# Designing a nanobody against a putative pterin-4-alpha-carbinolamine dehydratase

The target is a bacterial protein, a putative pterin-4-alpha-carbinolamine dehydratase. Its site consists of helical stretches near the two ends of the chain and adjoining loop residues.

Target sequence: MAADLLSVEEIDEALLTLDGWEVVDDSIRRELEFDDFMEAIDFITRIAVYAEEMDHHPEIRNVYNIVSLALTTHDAGGLTQKDFDLALKIDIEA

Starting nanobody: DVQLQESGGGLVQAGGSLRLSCAASGSISSFELMGWWRQAPGKEREFVARIFSNGRIDLADSVKGRFTISIDSAENTLALQMNRLKPEDTAVYYCFAYSSGPYWGQGTQVTVSS

Predicted structure:
């Protein structure tokens, strides 16, 4: 369980490959703005496919055209490679 | 396991051009993302350019209008065309690819003299 946790150095390196994500507490977060509500919902639907394939799910908050995402690995109590893998797939759809 | 090998670096005068290439041992079409990062002496590695599997291209603000990223599927290579080079572009340039995990090349030195 805790053996999968990333070190501070590993987290810093992983962030280099992402766009718009930041570390907040034990999670990484990104906020995205879309043209309208339907575009935001379409984006959520597209990333849901990746979440189901990986069996790793983000916290998703949607208010109109804004989508806020947070990723963490609850069983590990912090950030693991799974969080960054999903974040990268999300960036592909953004 | 994927191996990436950069080539095309070297010494060039300011205002000149270079074209970097990155050869991949596996099929380049299998990557979700490929790109270029660079690291100047004493600085952190920074983003330069990336191309996603859906064709979207991102460029760092500092290189927009000067650098172009492309994929040559027939050659199985990623390329970075660098025009109007400036001394501040001097860095080691790293090829990056992502498929089920990150892969980095060994880097190629680009030096721009004034």
């Amino acid at each position: 369980m805790a053996a999968d946790l990333l070190s501070v150095e590993e987290i810093d390196e992983a962030l280099l490959t992402l766009d718009g994500w930041e570390v907040v507490d034990d999670s990484i977060r990104r906020e995205l703005e879309f043209d309208d509500f339907m575009e935001a919902i379409d984006f959520i639907t597209r990333i849901a496919v990746y979440a189901e394939e990986m069996d790793h799910h983000p916290e998703i908050r949607n208010v109109y055209n804004i989508v806020s995402l947070a990723l963490t690995t609850h069983d590990a109590g912090g950030l693991t490679q799974k969080d960054f893998d999903l974040a990268l797939k999300i960036d592909i759809e953004a | 396991d994927v191996q990436l090998q950069e080539s095309g670096g070297g010494l060039v005068q300011a205002g000149g051009s270079l074209r970097l290439s990155c050869a991949a041992s596996g099929s380049i079409s299998s990557f979700e993302l490929m790109g270029w990062w660079r690291q100047a002496p004493g600085k952190e590695r920074e983003f330069v350019a990336r191309i996603f599997s859906n064709g979207r291209i991102d460029l760092a603000d500092s290189v927009k209008g000067r650098f172009t990223i492309s994929i040559d599927s027939a050659e199985n290579t990623l390329a970075l065309q660098m025009n109007r080079l400036k001394p501040e572009d001097t860095a080691v340039y790293y090829c990056f690819a992502y498929s089920s995990g990150p892969y980095w090349g060994q880097g190629t030195q680009v030096t721009v003299s004034s």

All structures and effects on binding here are computed from a model's assessment of the interface, not measured. Numbering runs sequentially along each chain, not by an antibody scheme. Every substitution is in the binder, whose variable loops are CDR1, CDR2 and CDR3. Each mutant is made from, and compared with, the best design so far.

## Mutant 1

Q: What do S53->T in CDR2 and Y98->I in CDR3 do?

A: Predicted binding is weaker. Neither the start nor the mutant has a reliable position on the target, so contacts cannot explain the result.

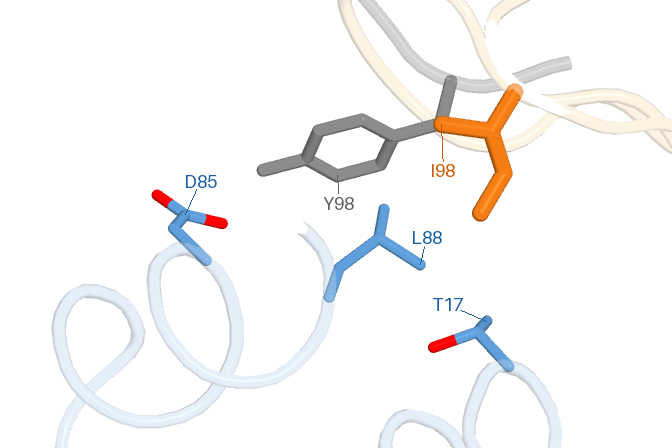
Y98->I with target T17, D85 and L88, showing the old side chain in gray, the new in orange and target residues in blue. Dashes in these pictures mark polar contacts in a single prediction; some don't hold up in repeat predictions, and the text doesn't count them.

## Mutant 2

Q: How does P102->V in CDR3 fare?

A: It is predicted to diminish binding. Valine frees the backbone from proline's ring, but the model places neither design with certainty, leaving the cause open.

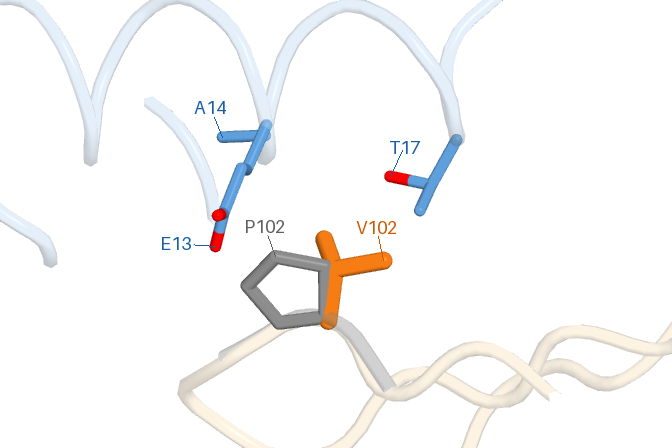
P102->V with target E13, A14 and T17, the old binder overlaid on the new pose.

## Mutant 3

Q: What follows from R56->M in CDR2 with Y98->N in CDR3?

A: Predicted affinity is lower. A positive charge and an aromatic ring go together, and there are no dependable contacts to interpret.

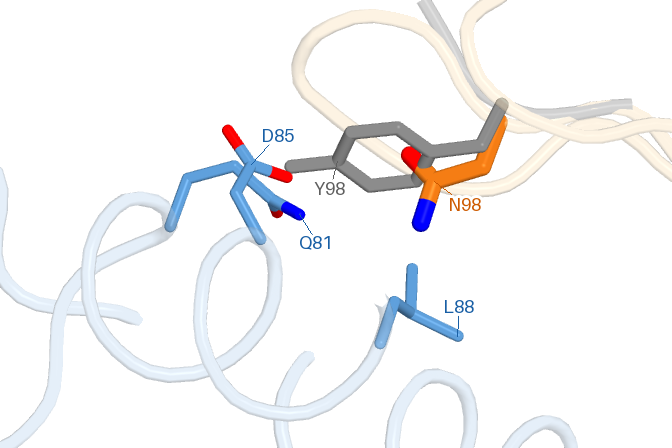
Y98->N with target Q81, D85 and L88, the old binder overlaid on the new pose.

## Mutant 4

Q: What does E32->D in CDR1 do?

A: Predicted binding is about the same. The side chain shortens but keeps its charge, and the binder's placement remains uncertain. The starting design is kept.

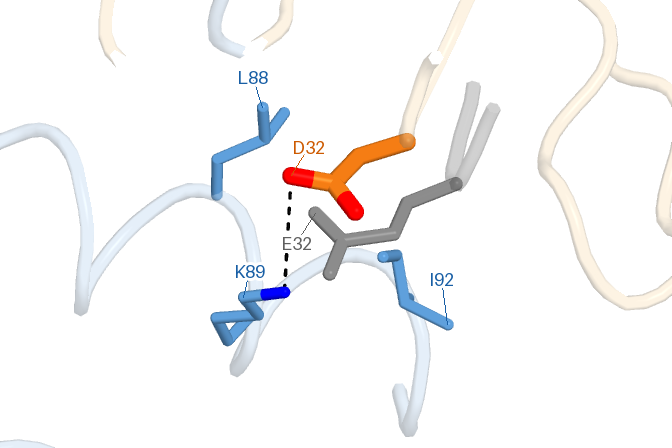
E32->D with target L88, K89 and I92.

## Mutant 5

Q: How do R50->N, F52->E and S53->Y in CDR2 fare?

A: This mutant is less likely to bind, by the model. The loop becomes more negative, but without a trustworthy pose no single substitution can be blamed.

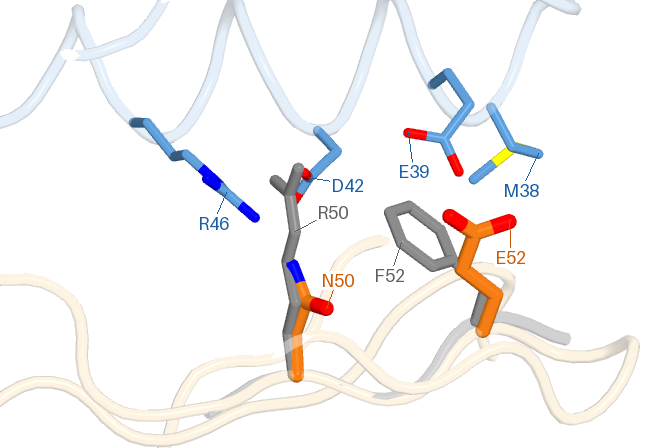
R50->N and F52->E with target M38, E39, D42 and R46, the old binder overlaid on the new pose.

## Mutant 6

Q: What happens with S53->T and N54->M in CDR2?

A: The modelled interaction gets weaker. Both side chains grow, yet no clear interface emerges to explain the loss. The start remains the best design so far.

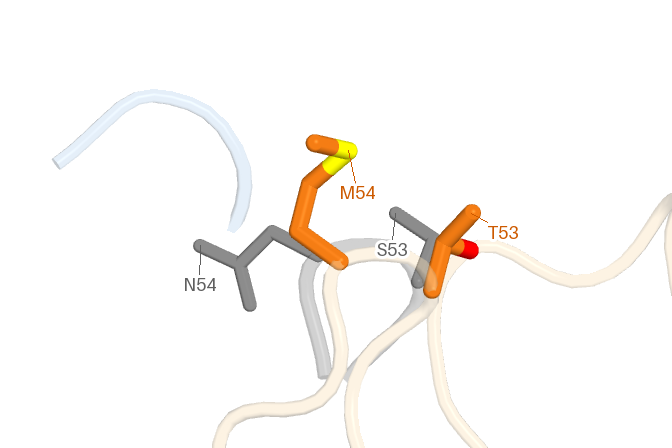
S53->T and N54->M, the old binder overlaid on the new pose, with no target residue close enough to draw.

## Mutant 7

Q: What happens with F52->Y and S53->I in CDR2?

A: Predicted binding is far stronger, and both substitutions are carried forward. The binder now has a well-defined pose, with Y52 resting against target I92 and I53 just grazing it. Tyrosine keeps a ring suited to that hydrophobic side chain and adds a hydroxyl. Its fuller contact suggests the larger role, but this pair cannot separate the two.

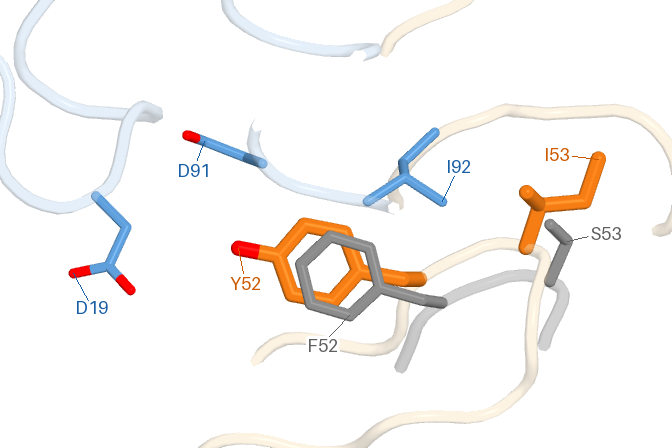
F52->Y and S53->I with target D19, D91 and I92.

## Mutant 8

Q: What is the effect of Y52->K?

A: Predicted affinity is much lower. K52 still lies against target I92 and hydrogen-bonds to the backbone of target I92 and A94, while binder R50 gains a salt bridge to target D91. However, binder L33 loses its packing on target L88, and binder R56 its hydrogen bond to the target D91 backbone. The new polar contacts apparently cannot replace the fit around the ring.

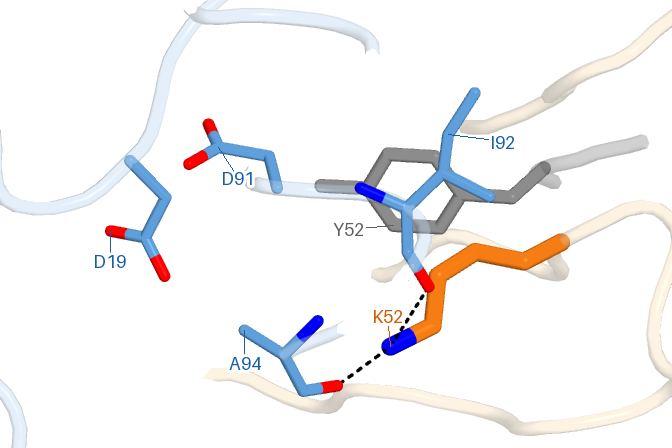
Y52->K with target D19, D91, I92 and A94.

## Mutant 9

Q: How does Y52->A fare?

A: The modelled interaction gets far weaker, and the binder's position becomes uncertain again. Alanine's methyl group is probably too small to cover target I92 as tyrosine does.

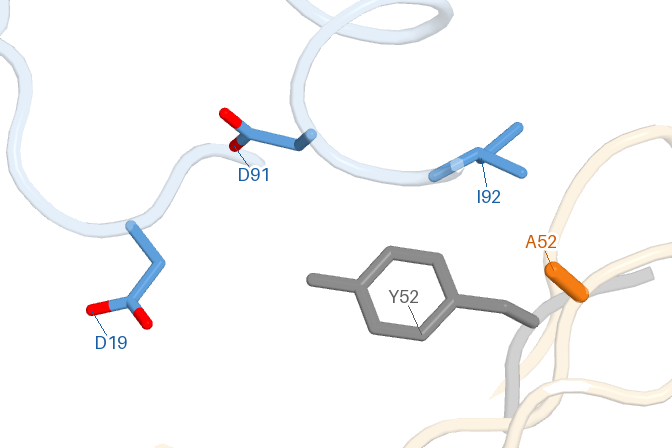
Y52->A with target D19, D91 and I92.

## Mutant 10

Q: What does L33->M in CDR1 do?

A: It is predicted to boost binding and joins the best design so far. Leucine packs against target L88, whereas the more flexible methionine only brushes target T17 and L88. Binder R56 also loses a hydrogen bond to the target A94 backbone. These contacts do not explain the gain.

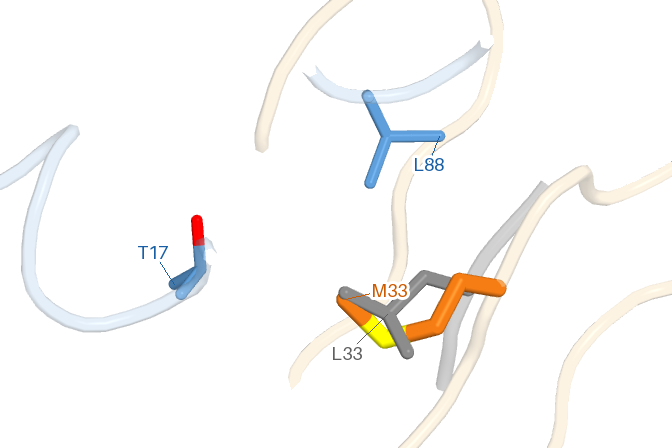
L33->M with target T17 and L88.

## Mutant 11

Q: What follows from Y52->N?

A: By the model, this mutant is much less likely to bind. Y52 sits against target D91 and I92, but with asparagine no reliable pose remains. A small polar amide seems a poor substitute for the broad ring.

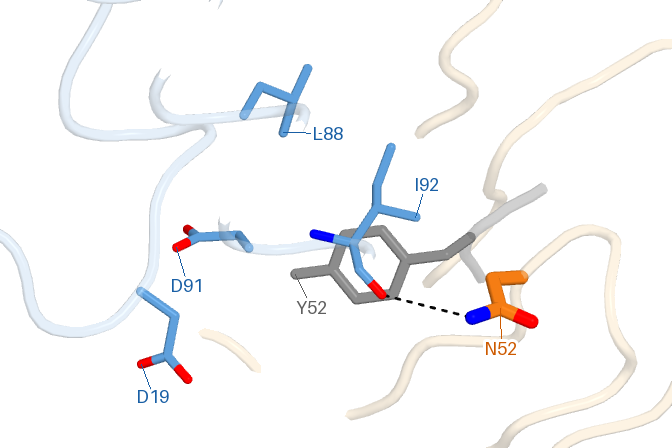
Y52->N with target D19, L88, D91 and I92.

## Mutant 12

Q: How do E32->L and M34->V in CDR1 fare with F96->V in CDR3?

A: Predicted affinity is higher, and all three are carried forward. E32 forms a salt bridge with target K89 and contacts target I92; L32 gives up the bridge and nestles against target L88, K89 and I92. Leucine plausibly suits this patch, since even lysine has a hydrocarbon stem.

Binder position 34 makes no steady target contact either way, and V96 only skims target T17, where F96 packs. Binder M33 now settles against T17, while binder R45 and R50 gain salt bridges to target E13 and D19, respectively. No one substitution can be credited.

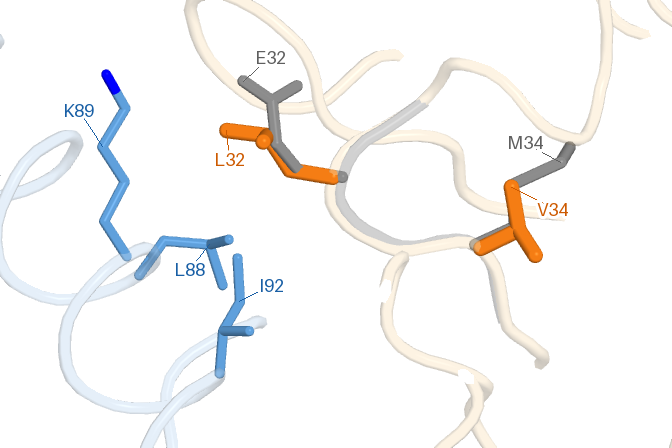
E32->L and M34->V with target L88, K89 and I92.

## Mutant 13

Q: What is the effect of Y52->V?

A: It is predicted to diminish binding sharply. Valine keeps contact with target I92 but not D91. Binder R50 loses its salt bridge to target D19, and binder N54 loses its packing and hydrogen bond with target I92. Hydrophobicity alone seems insufficient, and tyrosine may also support its neighbours.

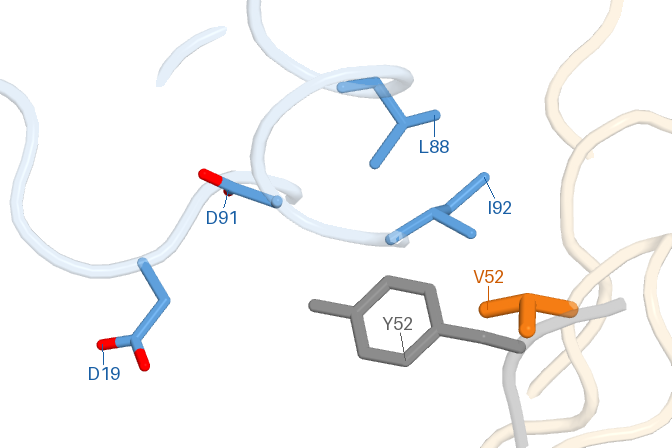
Y52->V with target D19, L88, D91 and I92.

## Mutant 14

Q: What does Y98->K in CDR3 do?

A: Predicted affinity is essentially unchanged, so Y98 stays. Tyrosine hydrogen-bonds to target Q81, D85 and the F84 backbone, and lies against target D85 and L88. Lysine keeps the L88 contact but bonds to target T17 and the A14 backbone.

Binder S100 gains a hydrogen bond to target Q81, while binder R50 and P102 lose contacts with target T17, and binder G101 loses its backbone bond to target D85. Gains and losses may roughly cancel.

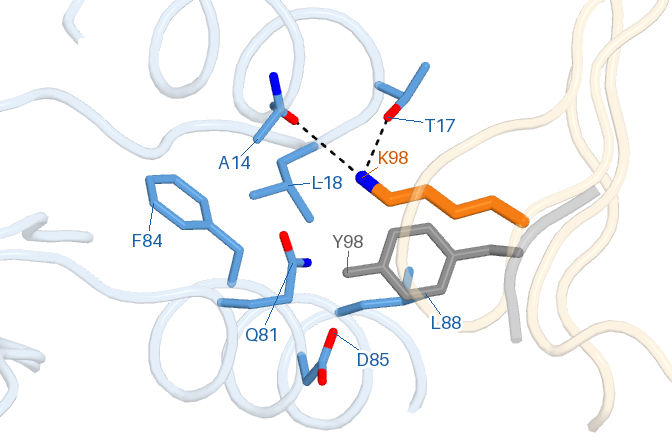
Y98->K with target A14, T17, Q81, F84, D85 and L88.

## Mutant 15

Q: What happens with Y52->F and I53->V?

A: Predicted binding is weaker. F52 retains target I92 but loses D91, and V53 grazes I92 much as I53 does. Binder R56 gains hydrogen bonds to the backbone of target I92 and A94. However, target I92 loses its packing with binder L32 and its hydrogen bond with binder N54, and binder R50 loses its bridge to target D19. The missing hydroxyl may be responsible, though position 53 changes too.

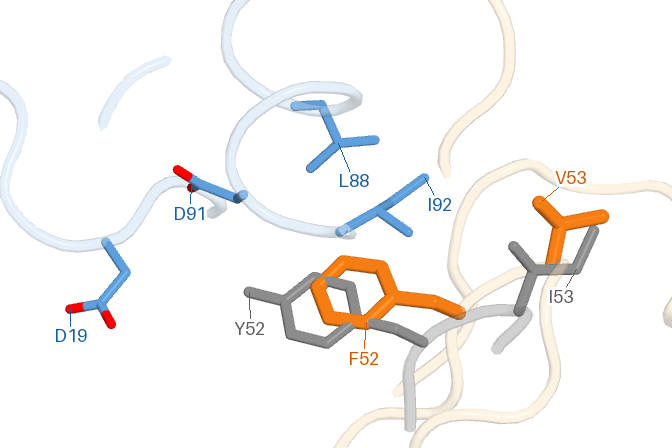
Y52->F and I53->V with target D19, L88, D91 and I92.

## Mutant 16

Q: How do Y98->F and G101->T in CDR3 fare?

A: The modelled interaction gets much weaker. F98 rests on target F84 and L88 without tyrosine's hydrogen bonds. T101 contacts target Q81 but lacks glycine's backbone bond to target D85. Binder M33 shifts from target T17 to L88, and binder R56 and P102 gain contacts with target A94 and A14, respectively. Unlike lysine, phenylalanine offers no replacement hydrogen bonds, which may matter, but threonine could also distort the loop.

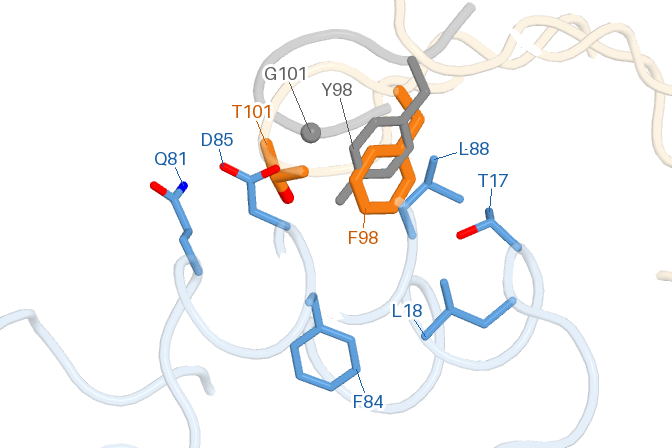
Y98->F and G101->T with target T17, Q81, F84, D85 and L88.

## The resulting design

Mutant 12 is the best overall, carrying E32->L, L33->M, M34->V, F52->Y, S53->I and F96->V. Its interface is modelled with confidence, and its predicted binding is far stronger than the start's.

Final sequence: DVQLQESGGGLVQAGGSLRLSCAASGSISSFLMVGWWRQAPGKEREFVARIYINGRIDLADSVKGRFTISIDSAENTLALQMNRLKPEDTAVYYCVAYSSGPYWGQGTQVTVSS

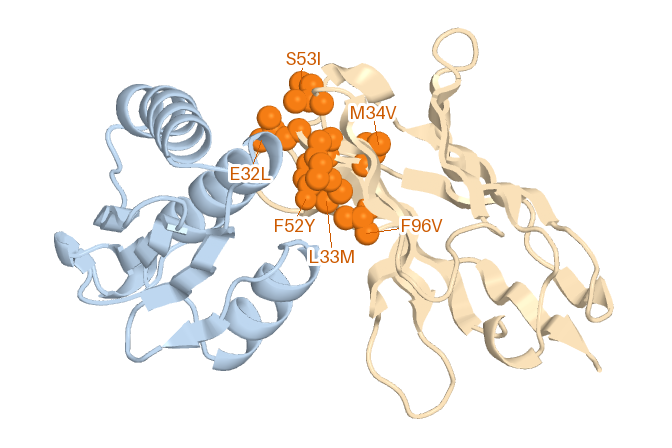
The whole final complex, with the target pale blue, the binder pale orange and side chains that differ from the start as orange spheres.

## What this target wants from a binder

The predictions most clearly favor tyrosine at binder position 52, against target D91 and I92. They also favor methionine at 33, beside target T17, and, as part of a combined change, leucine at 32 against target L88, K89 and I92. Binder position 98 appears to suit a long side chain that both packs and hydrogen-bonds, tyrosine or lysine, with glycine at 101.

Around these, binder framework residues W37 and W104 cover target L16, binder R45 and R50 pair with target E13 and D19, and binder N54 and R56 bond to the target backbone. None of these is tested alone.

The predictions argue against small, aliphatic or non-aromatic polar replacements at 52, and against phenylalanine at 52 or 98 in the combinations tried. Extra hydrogen bonds or salt bridges do not by themselves mean stronger predicted binding.